The target was a translational machinery protein from Massilia eurypsychrophila.

Target sequence: MSFNNAVVWIDHTKAQVIHFNADAADSESMKTHSTHPHPHQRHGDTHANEDDNTRFFDDIAAALTDAQQILVVGPAQEKTVFVSHLTATMPALAEKIKAVETVDHPSNGELLAHARKYFVSAGGLR

Starting nanobody binder, numbered sequentially: EVQLVESGGGLVQAGGFLRLSCELRGSTLSTAIMAWFRQAPGKEREFVAGMFGVEFYGEFVKGRFTISRDNAKSTVYLQMSSLKPEDTAIYFCARAEELPDIENANGPHYWGRGTQVTVSS

Predicted structure:
């Protein structure tokens, strides 16, 4: 089944990607695999976490490559950092992002409903 | 050198609409990272909407506000609809320096004076 629309919800631990049209949807989840807590290091060391975030964002980007319209959402700054990452590394994909919205921890059903409503009003659900 | 001039605020009844304008002077709008923030009495500034090609919206907006721009007039707009009394605030236009900072009230170096929006019940 071919879906032109996608929504991704991102926080600091996971992402939920839903591909959809008016009638159907297919979802997948990605989790950060940061396993670099450094109990012997000062709080705030992020060098290892930065590498894990890049891989995490690249995994999300790979899930989105076939979409024609993308809505990016999330509760905190990870959504904006993700968009900044795509703008720098995959500008053609970044141009398909239609909006970035703050959405706090939705269920999959809530996320899909929100995304469908957005695309109906913004540019037509395809 | 860089100036942000807001206009369009005023008094409106609940359920009404208002269009805010922000003219960017001394810089090119099409490459600028622009944002609207608001501050109600006794509250911290909070992100409303932003734009750098892609539109960014805060949680409370819920589809009621739309950001847009007219590069020929060097102006960013905030179209507000379905206004509620809790939307009463001073609305500020701002220019962020980096995209990850667009939602951070401490990120922008350039701010307008603000325009008052008052929504009566």
């Amino acid at each position: 089944m071919s879906f032109n629309n996608a929504v991704v919800w991102i926080d600091h631990t996971k992402a939920q990607v839903i591909h959809f049209n008016a009638d159907a949807a297919d979802s997948e989840s990605m989790k950060t695999h940061s396993t670099h807590p450094h109990p012997h290091q000062r709080h705030g060391d992020t060098h290892a976490n930065e590498d894990d975030n890049t891989r995490f964002f690249d995994d999300i980007a790979a899930a989105l490559t076939d979409a024609q319209q993308i809505l990016v959402v999330g509760p905190a700054q990870e959504k904006t950092v993700f968009v900044s990452h795509l703008t720098a590394t995959m500008p053609a994909l970044a141009e398909k992002i239609k909006a970035v919205e703050t959405v706090d921890h939705p269920s999959n059903g809530e996320l899909l409903a929100h995304a469908r409503k957005y695309f109906v009003s913004a540019g037509g659900l395809r | 050198e860089v100036q942000l001039v807001e206009s369009g605020g005023g008094l409106v009844q609940a359920g009404g609409f208002l269009r805010l304008s922000c003219e960017l002077r001394g810089s090119t709008l099409s490459t600028a990272i622009m944002a609207w923030f608001r501050q109600a009495p006794g509250k911290e500034r909070e992100f409303v909407a932003g734009m750098f090609g892609v539109e960014f919206y805060g949680e409370f907006v819920k589809g009621r506000f739309t950001i847009s721009r007219d590069n020929a007039k060097s102006t960013v707009y905030l179209q507000m609809s379905s206004l509620k009394p809790e939307d009463t605030a001073i609305y500020f236009c701002a220019r962020a320096e980096e995209l990850p900072d667009i939602e951070n009230a401490n990120g922008p170096h350039y701010w307008g004076r603000g325009t008052q929006v008052t929504v009566s019940s």

All structures and outcomes were computed by prediction, and none was measured in a laboratory.

## Pro108 to Gln

Following the mutation of Pro108 to Gln in the binder's CDR3 loop, the complex showed essentially unchanged predicted binding. Neither version could be placed reliably on the target, so there were no contacts to compare. The starting sequence remained the template, the design on which the next variant was built.

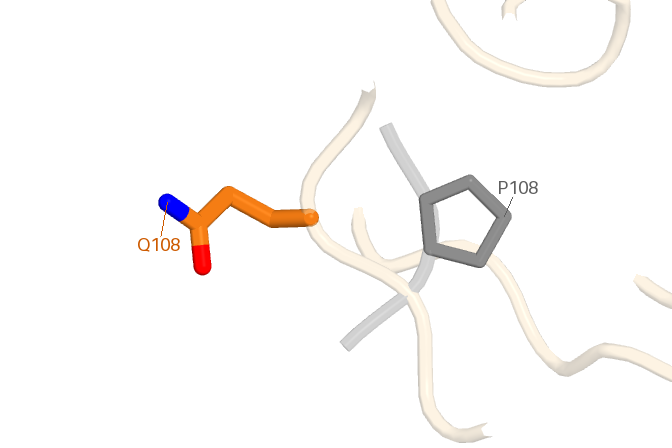
Pro108 to Gln, with the old binder overlaid on the new pose, the old side chain gray, the new one orange, and no target residue (otherwise blue) near enough to show. Dashes in these pictures mark polar contacts in a single prediction; the description keeps to bonds found in a majority of the models.

## Glu55 to Pro

With Glu55 changed to Pro in CDR2, interaction with the target was predicted to be strongly favoured. A defined complex emerged, in which Pro55 rested against target Lys98 and Ala99 and shared a backbone hydrogen bond with Val100, in a target strand. Proline's ring restricts the backbone and may have held CDR2 in a shape suited to pairing with that strand. This variant became the template.

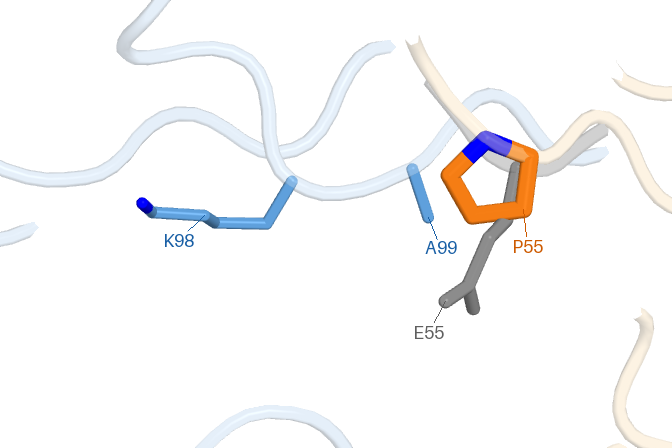
Glu55 to Pro, beside target Lys98 and Ala99.

## Leu99 to Arg

Mutating Leu99 to Arg in CDR3 lowered predicted binding. Leucine had lain against Thr80, Val83 and Ser84 on a target helix, whereas arginine found no lasting partner, probably because its charged side chain suited this uncharged patch poorly. Binder Pro55 also lost touch with target Ala99. New hydrogen bonds from binder Asp101 and Glu103 to target Gln77 and Thr102, respectively, did not compensate, and Leu99 was kept.

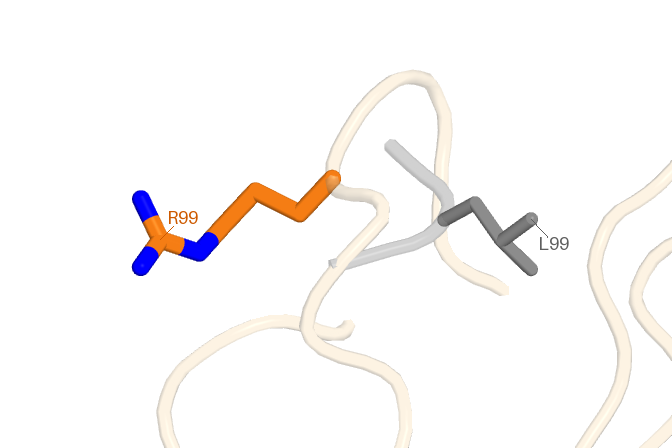
Leu99 to Arg, with the old binder overlaid on the new pose and no target residue within drawing range.

## Tyr57 to Gly

With Tyr57 replaced by Gly in CDR2, the binder's computed affinity fell sharply. Tyrosine had packed against target Ala99 and Glu101 while its backbone hydrogen-bonded to those of Val100 and Thr102. Glycine could in principle make the same bonds, yet no reliable complex was found. Side-chain packing, or a less flexible backbone, seemed necessary to support them.

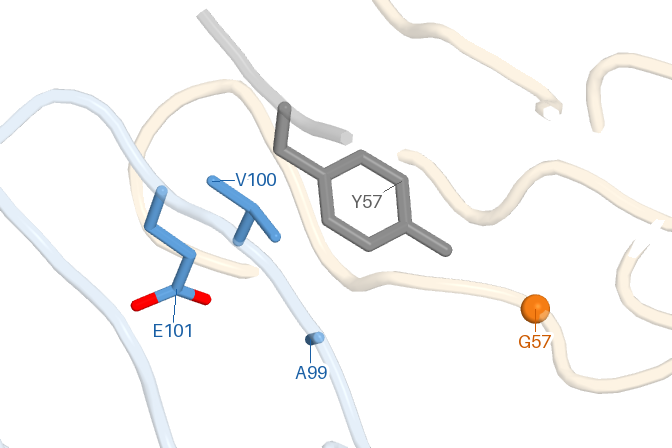
Tyr57 to Gly, overlaid on the earlier pose beside target Ala99, Val100 and Glu101.

## Tyr57 to Asp

For the Tyr57 to Asp variant, predicted affinity declined steeply, and the binder again had no dependable position. Aspartate offered little surface to replace the ring against target Ala99, and its negative charge may have been repelled by target Glu101. The template kept Tyr57.

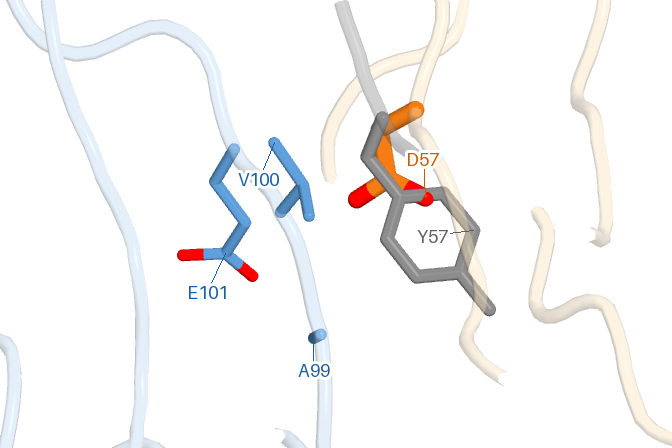
Tyr57 to Asp, near target Ala99, Val100 and Glu101.

## Phe56 to Leu

The Phe56 to Leu variant in CDR2 looked, in the prediction, neither better nor worse than the template. Phenylalanine had touched target Thr80, Val83 and Val100, bridging helix and strand; leucine exchanged Val83 for Lys79. Binder Phe52 gained contacts with all three of Phe56's former partners, perhaps making up for the smaller side chain, while binder Leu99 and Pro100 lost target Ser84 and Val81, respectively. Phe56 was retained.

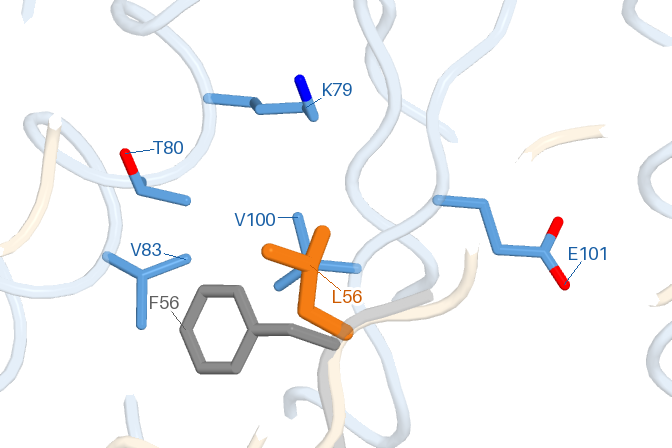
Phe56 to Leu, among target Lys79, Thr80, Val83, Val100 and Glu101.

## Tyr57 to Leu

Following the mutation of Tyr57 to Leu, the complex showed impaired predicted binding. Leucine preserved both backbone hydrogen bonds and the contact with target Glu101, but not that with Ala99. Elsewhere, binder Val54 gained target Lys98 and binder Phe56 lost target Val83. Taken with glycine and aspartate, this suggested that nonpolar bulk sustained the strand pairing and that the broader ring served best. Tyr57 stayed.

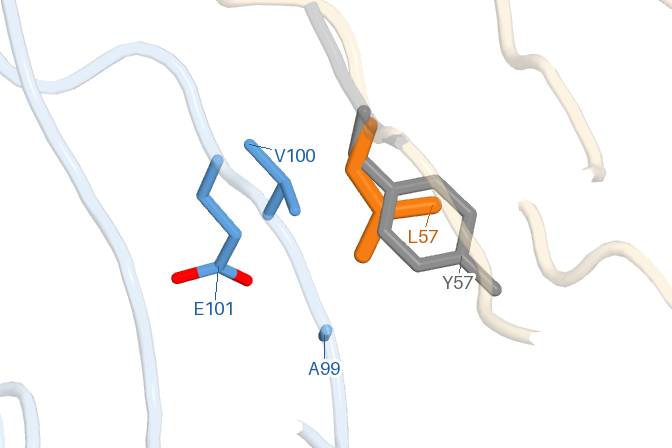
Tyr57 to Leu, alongside target Ala99, Val100 and Glu101.

## Pro55 to Tyr

With Pro55 changed to Tyr, interaction with the target was predicted to be strongly disfavoured. Proline's fit against target Lys98 and Ala99 gave way to an uncertain placement of the whole binder. Like the original glutamate, tyrosine was larger and lacked the backbone constraint, and either difference could have been responsible. The mutation was discarded.

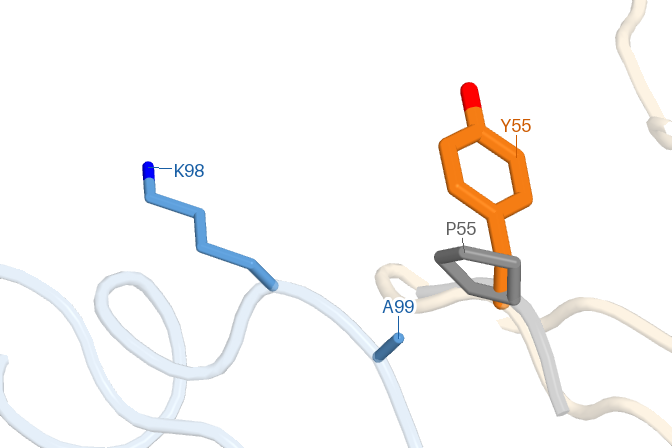
Pro55 to Tyr, next to target Lys98 and Ala99.

## Pro100 to Leu

Mutating Pro100 to Leu in CDR3 raised predicted binding. Proline had touched only Val81 of the target helix; leucine covered both Thr80 and Val81 and added a backbone hydrogen bond to target Gln77. Its longer nonpolar side chain and freer backbone plausibly let the loop settle more fully against the helix. This variant, which also carried Pro55, became the template.

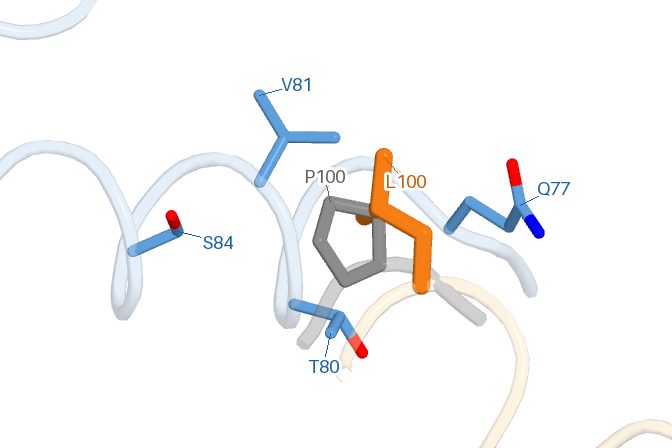
Pro100 to Leu, facing target Gln77, Thr80, Val81 and Ser84.

## His109 to Lys

With His109 replaced by Lys in CDR3, the binder's computed affinity held about steady. Neither residue touched the target consistently, so the added positive charge apparently had nothing to engage. The template was unchanged.

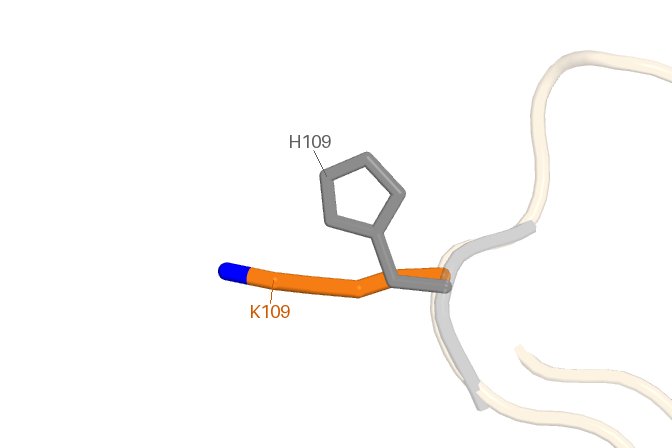
His109 to Lys, with no target residue close enough to appear.

## Phe56 to Tyr

For the Phe56 to Tyr variant, predicted affinity stayed much the same. In this template Phe56 lay against target Thr80 and Val100, and tyrosine kept both contacts, although binder Val54 lost target Ala99. The ring appeared to do the work, with no evident benefit from the hydroxyl, and Phe56 was kept.

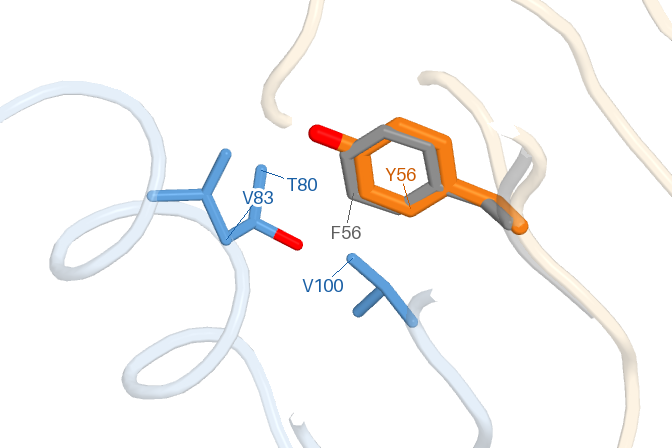
Phe56 to Tyr, near target Thr80, Val83 and Val100.

## Phe56 to Ser

The Phe56 to Ser variant looked like a far weaker binder than the template in the prediction, and no credible complex remained. Small, polar serine presumably could not fill the space between target Thr80 and Val100, which phenylalanine, tyrosine and leucine had all spanned. It was not carried forward.

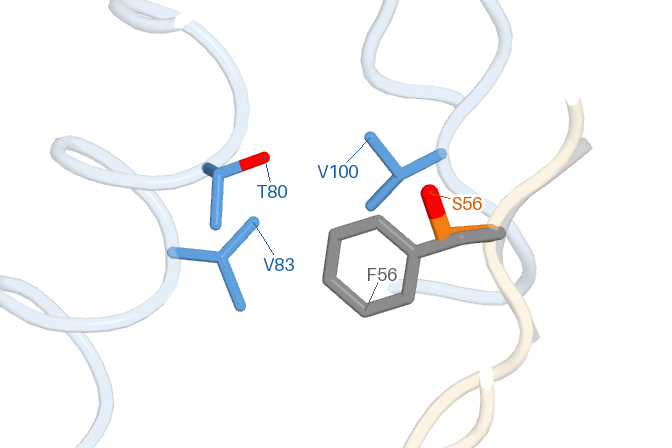
Phe56 to Ser, shown with target Thr80, Val83 and Val100.

## Phe56 to Met

Following the mutation of Phe56 to Met, the complex showed poorer predicted binding. Methionine retained target Val100 but lost Thr80, and a new contact between binder Phe52 and target Val83 did not offset this. Hydrophobicity alone thus seemed insufficient: the side chains that served well reached both helix and strand. Phe56 remained.

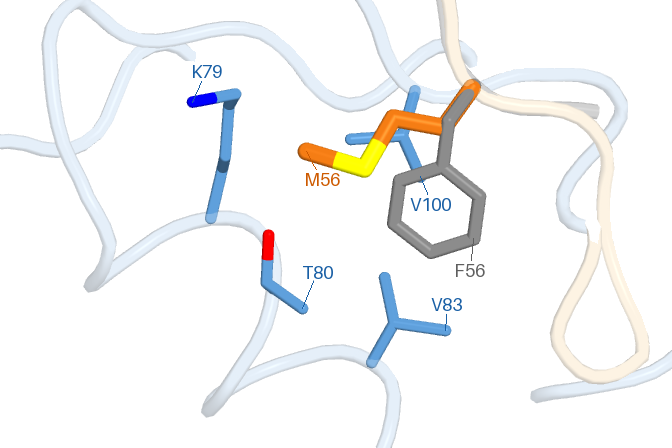
Phe56 to Met, amid target Lys79, Thr80, Val83 and Val100.

## Pro55 to Asn

With Pro55 changed to Asn, interaction with the target was predicted to be disfavoured. Asparagine kept the backbone hydrogen bond to target Val100 but gave up the packing against Lys98 and Ala99, and binder Leu100 lost its bond to target Gln77. Unlike glutamate and tyrosine, this smaller residue allowed a defined complex, suggesting that compactness mattered as well as proline's ring. Pro55 was retained.

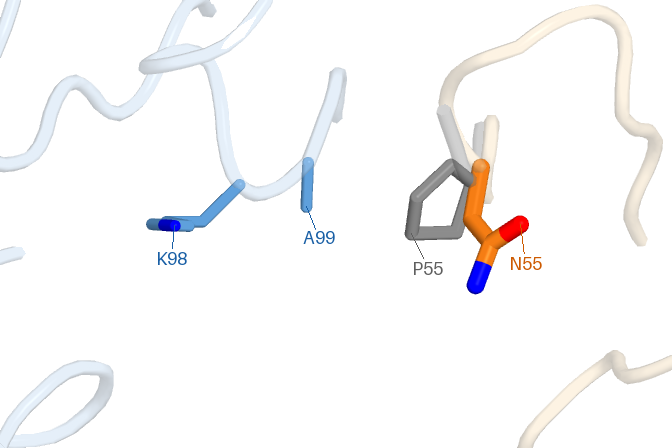
Pro55 to Asn, beside target Lys98 and Ala99.

## Val54 to Asn

Mutating Val54 to Asn in CDR2 greatly lowered predicted binding. Valine had nestled against target Ile97, Ala99 and Val100, whereas the variant could not be positioned reliably. A polar amide was probably costly to bury among these nonpolar residues, and the template kept valine.

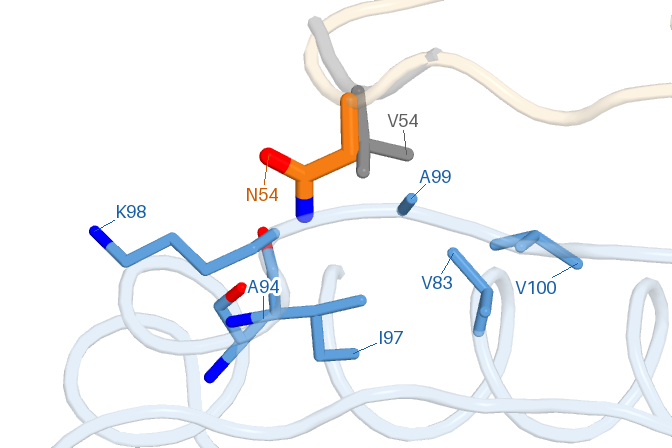
Val54 to Asn, overlaid on the earlier pose near target Val83, Ile97, Ala99 and Val100.

## Gly53 to Ser

With Gly53 replaced by Ser in CDR2, the binder's computed affinity rose markedly. Neither residue made a persistent contact with the target, but neighbouring binder Phe52 now reached Thr87 on the target helix. The contacts did not fully explain so large a gain; serine may have stiffened the loop and helped position Phe52. This variant became the template.

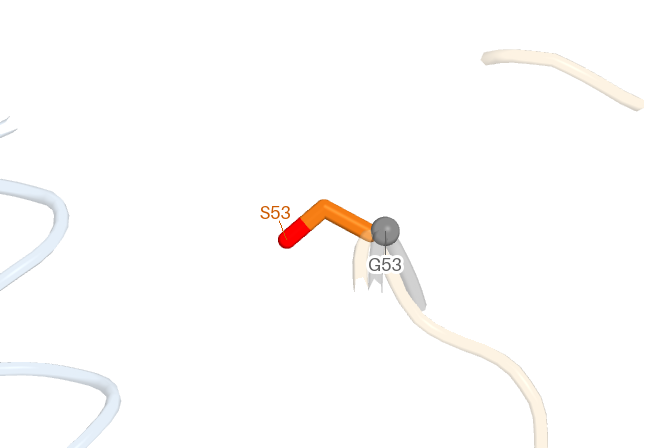
Gly53 to Ser, with no target residue near enough to be drawn.

## The final design

The best design combined Gly53 to Ser, Glu55 to Pro and Pro100 to Leu. It had a confidently modelled interface and was predicted to bind far better than the starting nanobody.

Final sequence: EVQLVESGGGLVQAGGFLRLSCELRGSTLSTAIMAWFRQAPGKEREFVAGMFSVPFYGEFVKGRFTISRDNAKSTVYLQMSSLKPEDTAIYFCARAEELLDIENANGPHYWGRGTQVTVSS

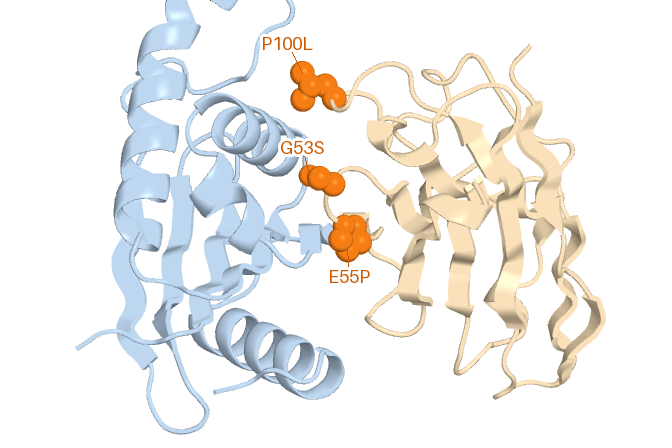
The final complex, with the target pale blue, the binder pale orange and the mutated side chains as orange spheres.

The predictions favoured a binder that paired its backbone with the target strand while covering the adjacent helix with nonpolar side chains. Binder Pro55 and Tyr57 supplied the hydrogen bonds to target Val100 and Thr102, with compact, rigid proline and a broad ring the best choices tested. Position 54 favoured nonpolar valine beside target Ile97 and Ala99, and position 56 an aromatic residue or leucine spanning target Thr80 and Val100. Binder Phe52, Leu99 and Leu100 covered the helix, while serine was preferred to glycine at 53, apparently indirectly.

Binder Glu103 formed a salt bridge with target Lys79, and binder Glu59 lay near the like-charged target Asp104, but neither was tested. The predictions argued against asparagine at 54, larger side chains at 55, serine or methionine at 56, small or acidic residues at 57, and arginine at 99.